Engineer: The target is the nucleoside triphosphatase NudI from an unclassified Candidatus Cardinium, possibly just one domain of it. The site is a largely hydrophobic surface of strands, loops and a helix, with charged residues around it. Our binder is a 66-residue minibinder.

Target: MALIFLEGCLMSFSDGLIEDFKPIYQIAVCYIVNKDGKVLLLKRDDSNLCGGKWCAPGGKLEKDETPIQTVIRETFEETAIQLNQAQLVFEQTVYMRLLQQETKQDAIDYILHLFKTIAFKDQPTITLNKEHTDYVWVNLQECNKLKVIPGGKELLQLCVSSTDTANLGKYLPLR

Starting binder: RRSSRGGPRGRRRRLLMIALYMAYQLAIADGDQEALDALEAAEEAYDEDDEESEQSLFDAIASVFR

Computed backbone of the complex, before any changes:
Amino acid sequence: MALIFLEGCLMSFSDGLIEDFKPIYQIAVCYIVNKDGKVLLLKRDDSNLCGGKWCAPGGKLEKDETPIQTVIRETFEETAIQLNQAQLVFEQTVYMRLLQQETKQDAIDYILHLFKTIAFKDQPTITLNKEHTDYVWVNLQECNKLKVIPGGKELLQLCVSSTDTANLGKYLPLR
Amino acid sequence: RRSSRGGPRGRRRRLLMIALYMAYQLAIADGDQEALDALEAAEEAYDEDDEESEQSLFDAIASVFR
């Protein structure tokens, strides 16, 4: 299992075995991969919150959903692609505990689950719901040219770099 | 104070941006336009070489969860 560590006093990540970890909600995201190794991004409708910005399929876990169930549900709702569990590759779970050094605020715990698909042999057919108005297939360089939901470029970069699992365990928290 | 570009500061920035992404997703899921406006203002002012702007961004992120 890949883990993310943040050095410093503004933010703290820890191992997936964090005691007293009480996440207030969880998000699951899935990068759908085509035969060219590119990922699918969707453009949010201008009338929606963050309208006109690009993002991967995904969303908030509903009550009693697993991350896999969330990915399958959200992907179908947003693209009409029916995924099954065998097509999913779990990439990473990010356990995040936000701490402010200068305050006594309670820690804020949340989880992001990051998936990608195995590469589709044929270009999947995309049928968008009303929440999105366009789609595009991109690599990381092309993603850097898009107006994504803030943090989306870094999230894709995390997905790409997580296939180099030898480096993820090197960054131990100092605090 | 901070290490050189591309090292621990670069990793810190990437993780802060992932936290920002999750804060946006929460605000979107909850339909919280006020939170989105605060996040966008802090993100637009963010300069990774400016500790004050970084703290403001972190504060905006943390406030979404309250």
């Amino acid at each position: 299992m890949a883990l993310i560590f943040l050095e410093g006093c503004l933010m703290s990540f820890s191992d997936g075995l964090i005691e007293d970890f009480k996440p207030i909600y969880q998000i699951a995201v899935c990068y759908i991969v085509n035969k060219d190794g590119k990922v699918l991004l969707l453009k949010r409708d201008d009338s929606n919150l963050c309208g006109g910005k690009w993002c991967a399929p995904g969303g908030k876990l509903e009550k009693d959903e697993t991350p896999i169930q969330t990915v399958i549900r959200e992907t179908f709702e947003e693209t009409a692609i029916q995924l099954n569990q065998a097509q999913l590759v779990f990439e990473q779970t990010v356990y995040m505990r936000l701490l402010q050094q200068e305050t006594k605020q309670d820690a804020i715990d949340y989880i992001l689950h990051l998936f990608k698909t195995i590469a589709f042999k044929d270009q999947p057919t995309i049928t968008l719901n009303k929440e999105h108005t366009d789609y595009v297939w991109v690599n990381l360089q092309e993603c850097n040219k898009l107006k994504v939901i803030p943090g989306g470029k870094e999230l894709l970069q995390l997905c790409v770099s997580s296939t180099d699992t030898a480096n993820l365990g090197k960054y131990l928290p100092l605090r | 104070r901070r290490s050189s570009r591309g090292g621990p500061r670069g990793r810190r920035r990437r993780l802060l941006m992932i936290a920002l992404y999750m804060a946006y997703q929460l605000a979107i899921a909850d339909g919280d336009q006020e939170a989105l406006d605060a996040l966008e203002a802090a993100e637009e002012a963010y300069d990774e070489d400016d500790e004050e702007s970084e703290q403001s961004l972190f504060d905006a992120i943390a406030s979404v969860f309250r």

How do they fit together?

Analyst: The binder's first helix makes most of the contacts, with its second and third helices on the flanks. All structures and outcomes here come from computational predictions, not affinity measurements.

Engineer: What does E40->W + Q55->M do to the binder?

Analyst: It ranks worse than the start, which remains the current lead. In the second helix, E40 grazes the target's C50 and K53, whereas tryptophan rests against K53. Third-helix position 55 only brushes target L10 either way. Losing an acid near a lysine may matter, but neither change is isolated.

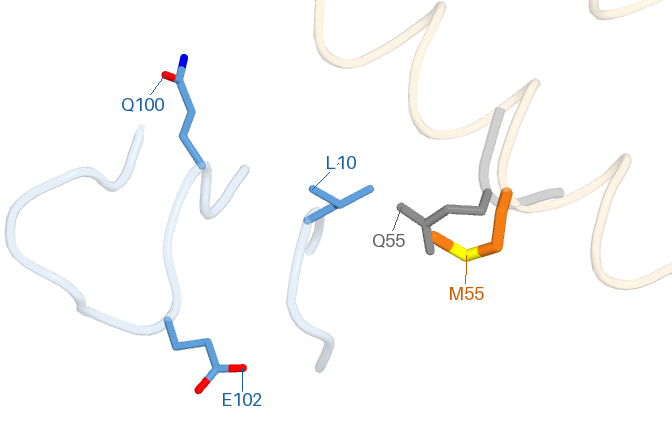
Q55->M near target L10, Q100 and E102, with the old side chain gray, the new one orange and target residues blue. In every panel, a dashed line is a polar contact in that particular model; some don't hold up in repeat predictions, and the text doesn't count them.

Engineer: And A62->R, in the third helix?

Analyst: It ranks about level and is not kept. Alanine hardly reaches target I108, while arginine lies against Q100 and I108 and hydrogen-bonds to D106's backbone. Extra contacts need not improve a prediction.

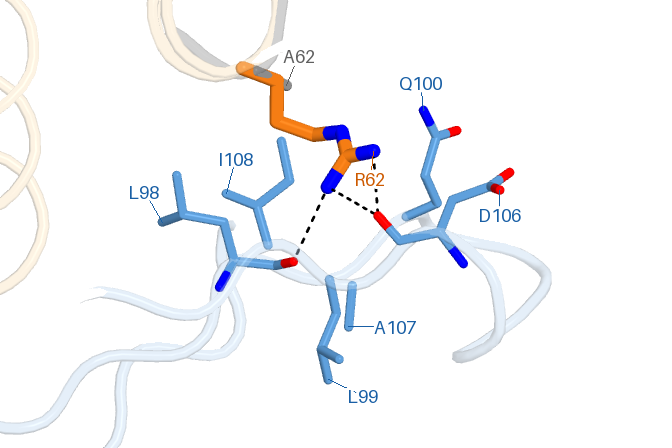
A62->R beside target Q100, D106 and I108.

Engineer: How does F65->L fare, near that helix's end?

Analyst: There is no clear difference, so phenylalanine stays. Its ring meets target I24, Y25, L98, I108 and Y110. Leucine keeps only Y110, adding a backbone hydrogen bond to it, and binder D30 loses its salt bridge to target K60. The ring's broad coverage appears dispensable.

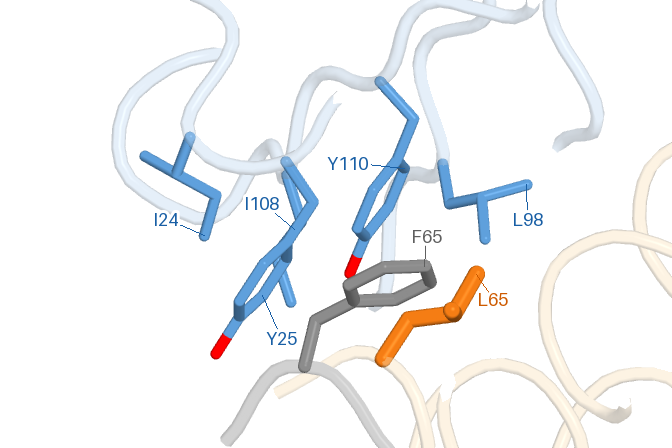
F65->L among target I24, Y25, L98, I108 and Y110.

Engineer: What about Y21->W, in the first helix?

Analyst: It is predicted to stabilize the complex and becomes the current lead. Both rings nestle among target V29, L112, I149, P150, G151 and L155, with tryptophan gaining I27 and giving up G152. The larger ring probably fills this nonpolar pocket better. Elsewhere, binder R11 pairs with target D15, while binder D30's salt bridge disappears.

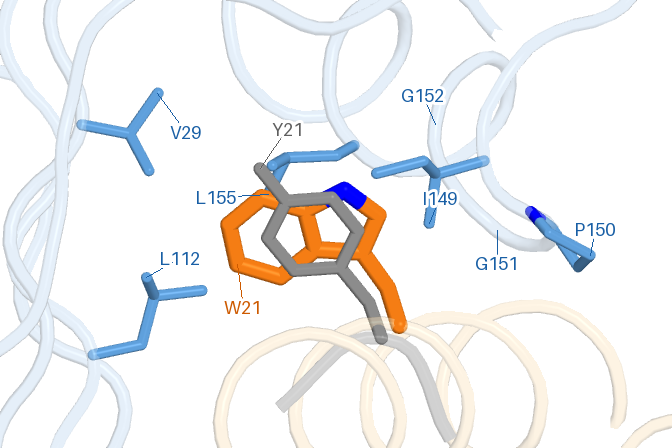
Y21->W amid target V29, L112, I149, P150 and L155.

Engineer: What happens with R13->Y + I28->E, on the same helix?

Analyst: The pair ranks far worse and is dropped. Position 13 trades its salt bridge with target E154 for a hydrogen bond and packing. Position 28 gains a salt bridge to target R44 but swaps C50 for L49. That new ion pair may not repay the loss of a nonpolar side chain, though either change could be responsible.

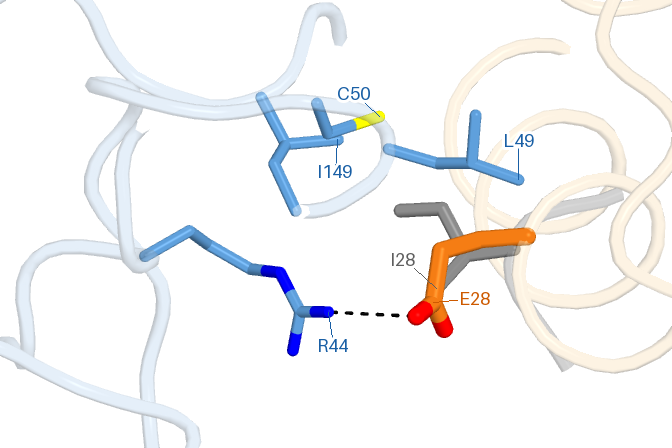
I28->E next to target R44, L49 and C50.

Engineer: Does A62->R behave differently with W21 present?

Analyst: Again the ranking hardly moves, and alanine stays. Arginine replaces faint contacts with packing against target Q100 and I108, plus hydrogen bonds to Q100 and the L99 and D106 backbones. Water may compete for such bonds at the rim.

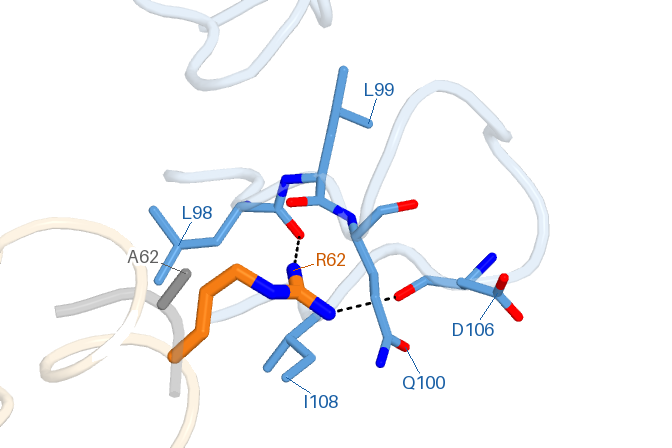
A62->R near target L99, Q100, D106 and I108.

Engineer: How about I18->E + R66->F?

Analyst: This variant is a far poorer predicted binder and is discarded. In the current lead, first-helix I18 sits against target M96 and L158, while terminal R66 skims Q100 and I108. The variant cannot be placed reliably, so its contacts are unknown. Burying a charge on that hydrophobic patch is a plausible cause, but the changes come together.

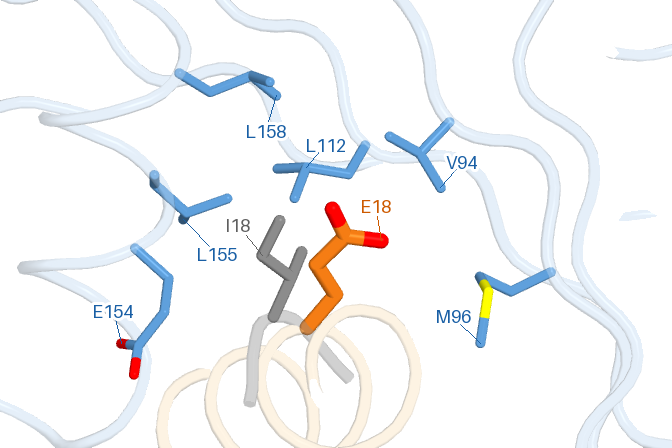
I18->E with target M96, L112, L155 and L158.

Engineer: What comes of M22->A + L26->I, both in the first helix?

Analyst: They outperform the current lead in silico and are carried forward. M22 touches target I27, Y110 and L112, whereas alanine touches M96 and Y110. Isoleucine keeps leucine's contact with target Y25 and adds I27, which binder W21 releases. Binder A19 gains a backbone hydrogen bond to target Y110, and binder A29 and D30 engage target K60. A smaller residue 22 may let the helix settle closer, but the credit belongs to the pair.

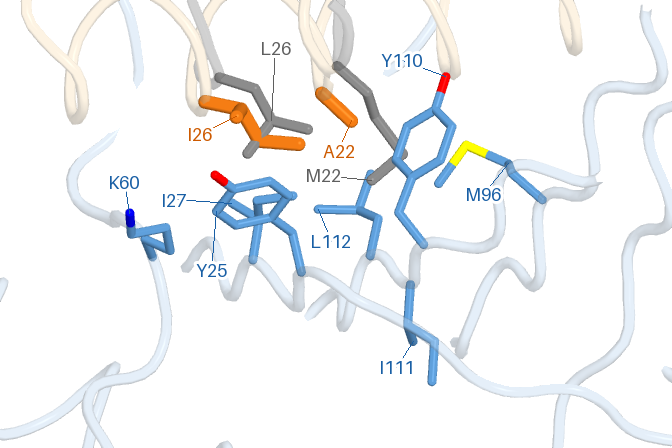
M22->A + L26->I facing target Y25, I27, M96, Y110 and L112.

Engineer: And L36->R, in the second helix?

Analyst: That is predicted to destabilize the complex, so leucine stays. L36 covers target L49 and C50, while arginine retains only L49. Despite some gains elsewhere, binder I28 and Q33 lose their contacts with this loop, and binder A19 loses its hydrogen bond. A charged side chain seems to disturb this small hydrophobic cluster.

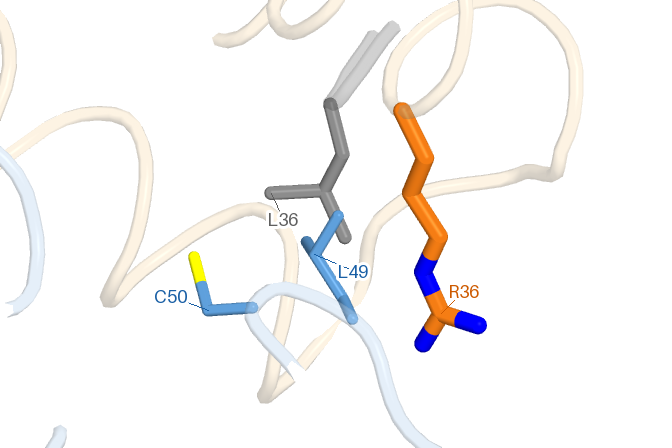
L36->R against target L49 and C50.

Engineer: Where does R13->Y + I61->V land?

Analyst: About even with the current lead, which stands. Tyrosine gives up the salt bridge and only grazes target E154, while third-helix valine meets target L98 just as isoleucine does. That tolerance suggests I28->E drove the earlier drop, although the backgrounds differ.

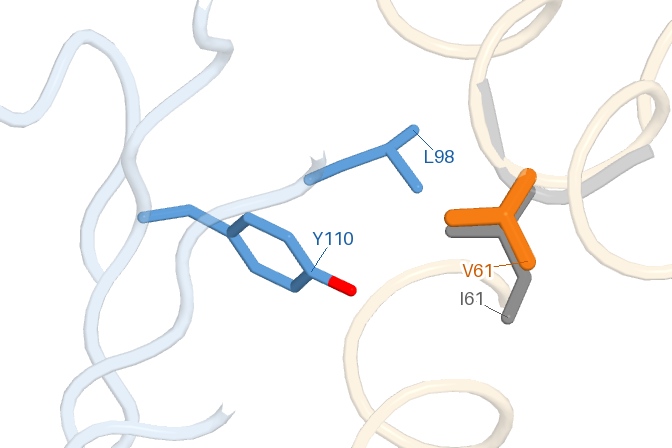
I61->V beside target L98 and Y110.

Engineer: What about R11->K + A29->P?

Analyst: It underperforms badly in silico and is set aside. Neither residue at position 11 holds a consistent target contact. Proline weakens position 29's contact with target K60, and binder A19 loses its hydrogen bond. Proline lacks the amide hydrogen a helix uses, so distortion of the first helix is the likelier cause, though not an isolated one.

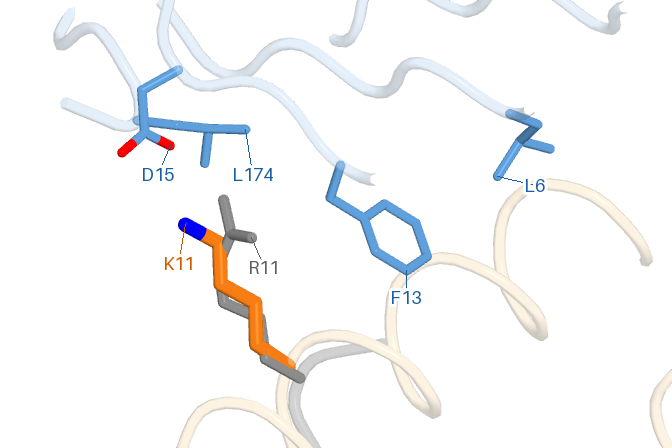
R11->K with target L6, F13, D15 and L174.

Engineer: How does Q33->R + E43->N do, in the second helix?

Analyst: It is a better predicted binder and takes over as the current lead. Position 33 still touches target L49, and position 43 still touches P150, so the contacts do not explain the gain. Both changes make the binder less negative, which might contribute.

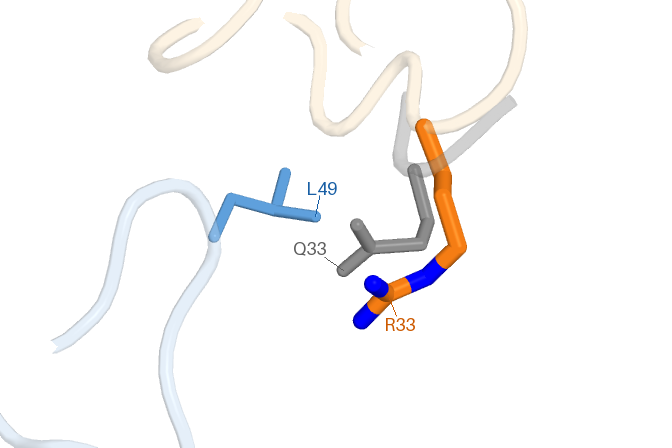
Q33->R next to target L49.

Engineer: And R11->V, early in the first helix?

Analyst: The ranking is essentially unchanged, so arginine stays. It has no lasting partner here, whereas valine reaches Y171 and L172 in the target's tail. Those peripheral contacts appear to add little.

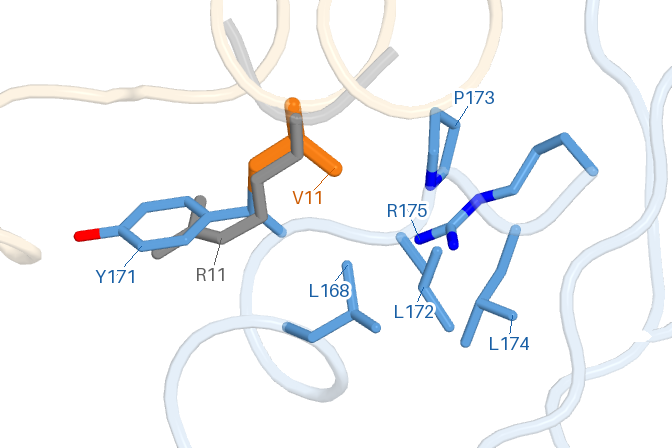
R11->V near target Y171 and L172.

Engineer: What does E51->R do, in the third helix?

Analyst: It ranks much the same and is not adopted. Neither side chain engages the target consistently, and reversing this charge offers no evident benefit.

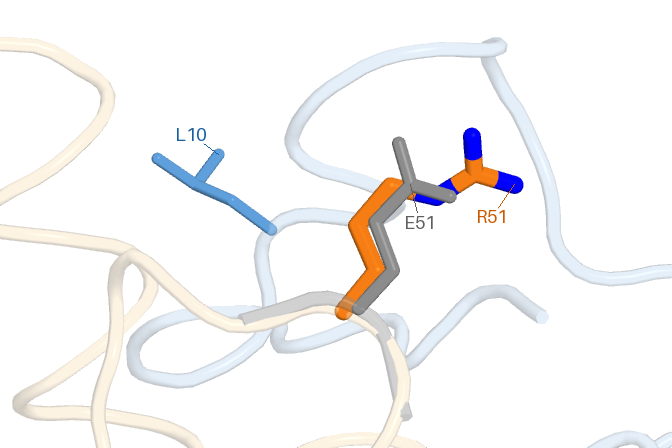
E51->R with target L10.

Engineer: How about I18->R + E51->D?

Analyst: It is predicted to destabilize the complex sharply and is rejected. I18 lies against target E154, L155 and L158, but arginine merely brushes V94, L155 and L158. Binder A19 loses its contacts with target M96 and Y110, and binder F65 loses target I24. Position 51 stays out of contact and tolerates even arginine, which points to position 18. Both variants with a charge there fall steeply.

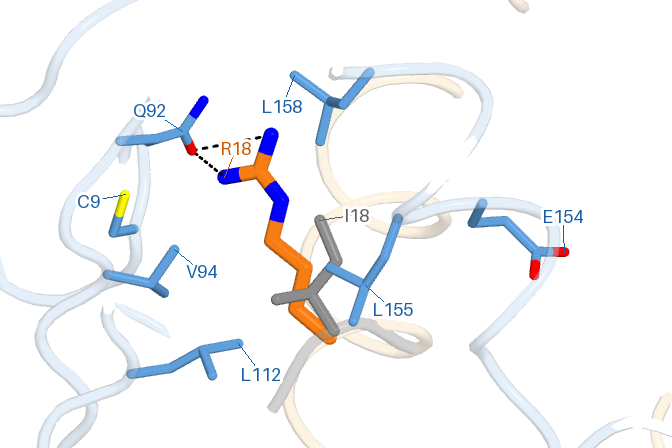
I18->R among target V94, E154, L155 and L158.

Engineer: And L15->Y + Y24->F, in the first helix?

Analyst: They rank on a par with the current lead and are not kept. Tyrosine 15 extends leucine's contact with target I4 to V94 and L158. Phenylalanine 24 preserves the contacts with target C50, I149 and P150, suggesting the ring matters more than the hydroxyl.

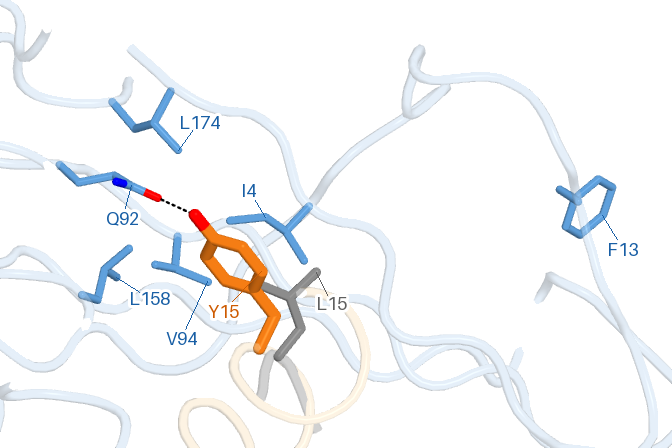
L15->Y near target I4, V94 and L158.

Engineer: Which design is best overall?

Analyst: The one carrying Y21->W + M22->A + L26->I + Q33->R + E43->N. It ranks far better than the start, with a confidently predicted interface.

Final binder: RRSSRGGPRGRRRRLLMIALWAAYQIAIADGDREALDALEAANEAYDEDDEESEQSLFDAIASVFR

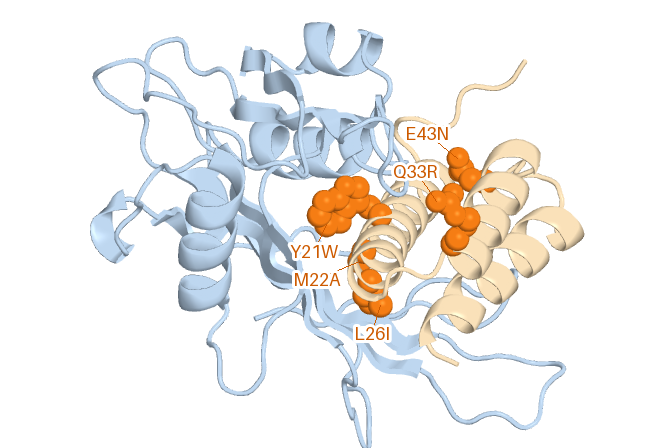
The final complex, with the target pale blue, the binder pale orange and side chains that differ from the start as orange spheres.

Engineer: So what does this target want from a binder?

Analyst: The predictions favor an unbroken first helix with a nonpolar face. That means tryptophan at 21 in the target's V29, L112 and P150 pocket, and a hydrophobic residue at 18 against target L155 and L158. They also favor small A22 together with branched I26 along the target's strands. Binder I28, L36 and an aromatic ring at 24 cover the target loop around C50.

At the edges, binder R33 and N43 are favored as a pair. Binder D30 and E40 form salt bridges with target K60 and K53, though their individual value is unclear. Extra contacts from binder positions 11, 15 and 62 bring no evident gain. The predictions argue against arginine at 36 and, from paired changes, against either charge at 18, an acid at 28 and proline at 29.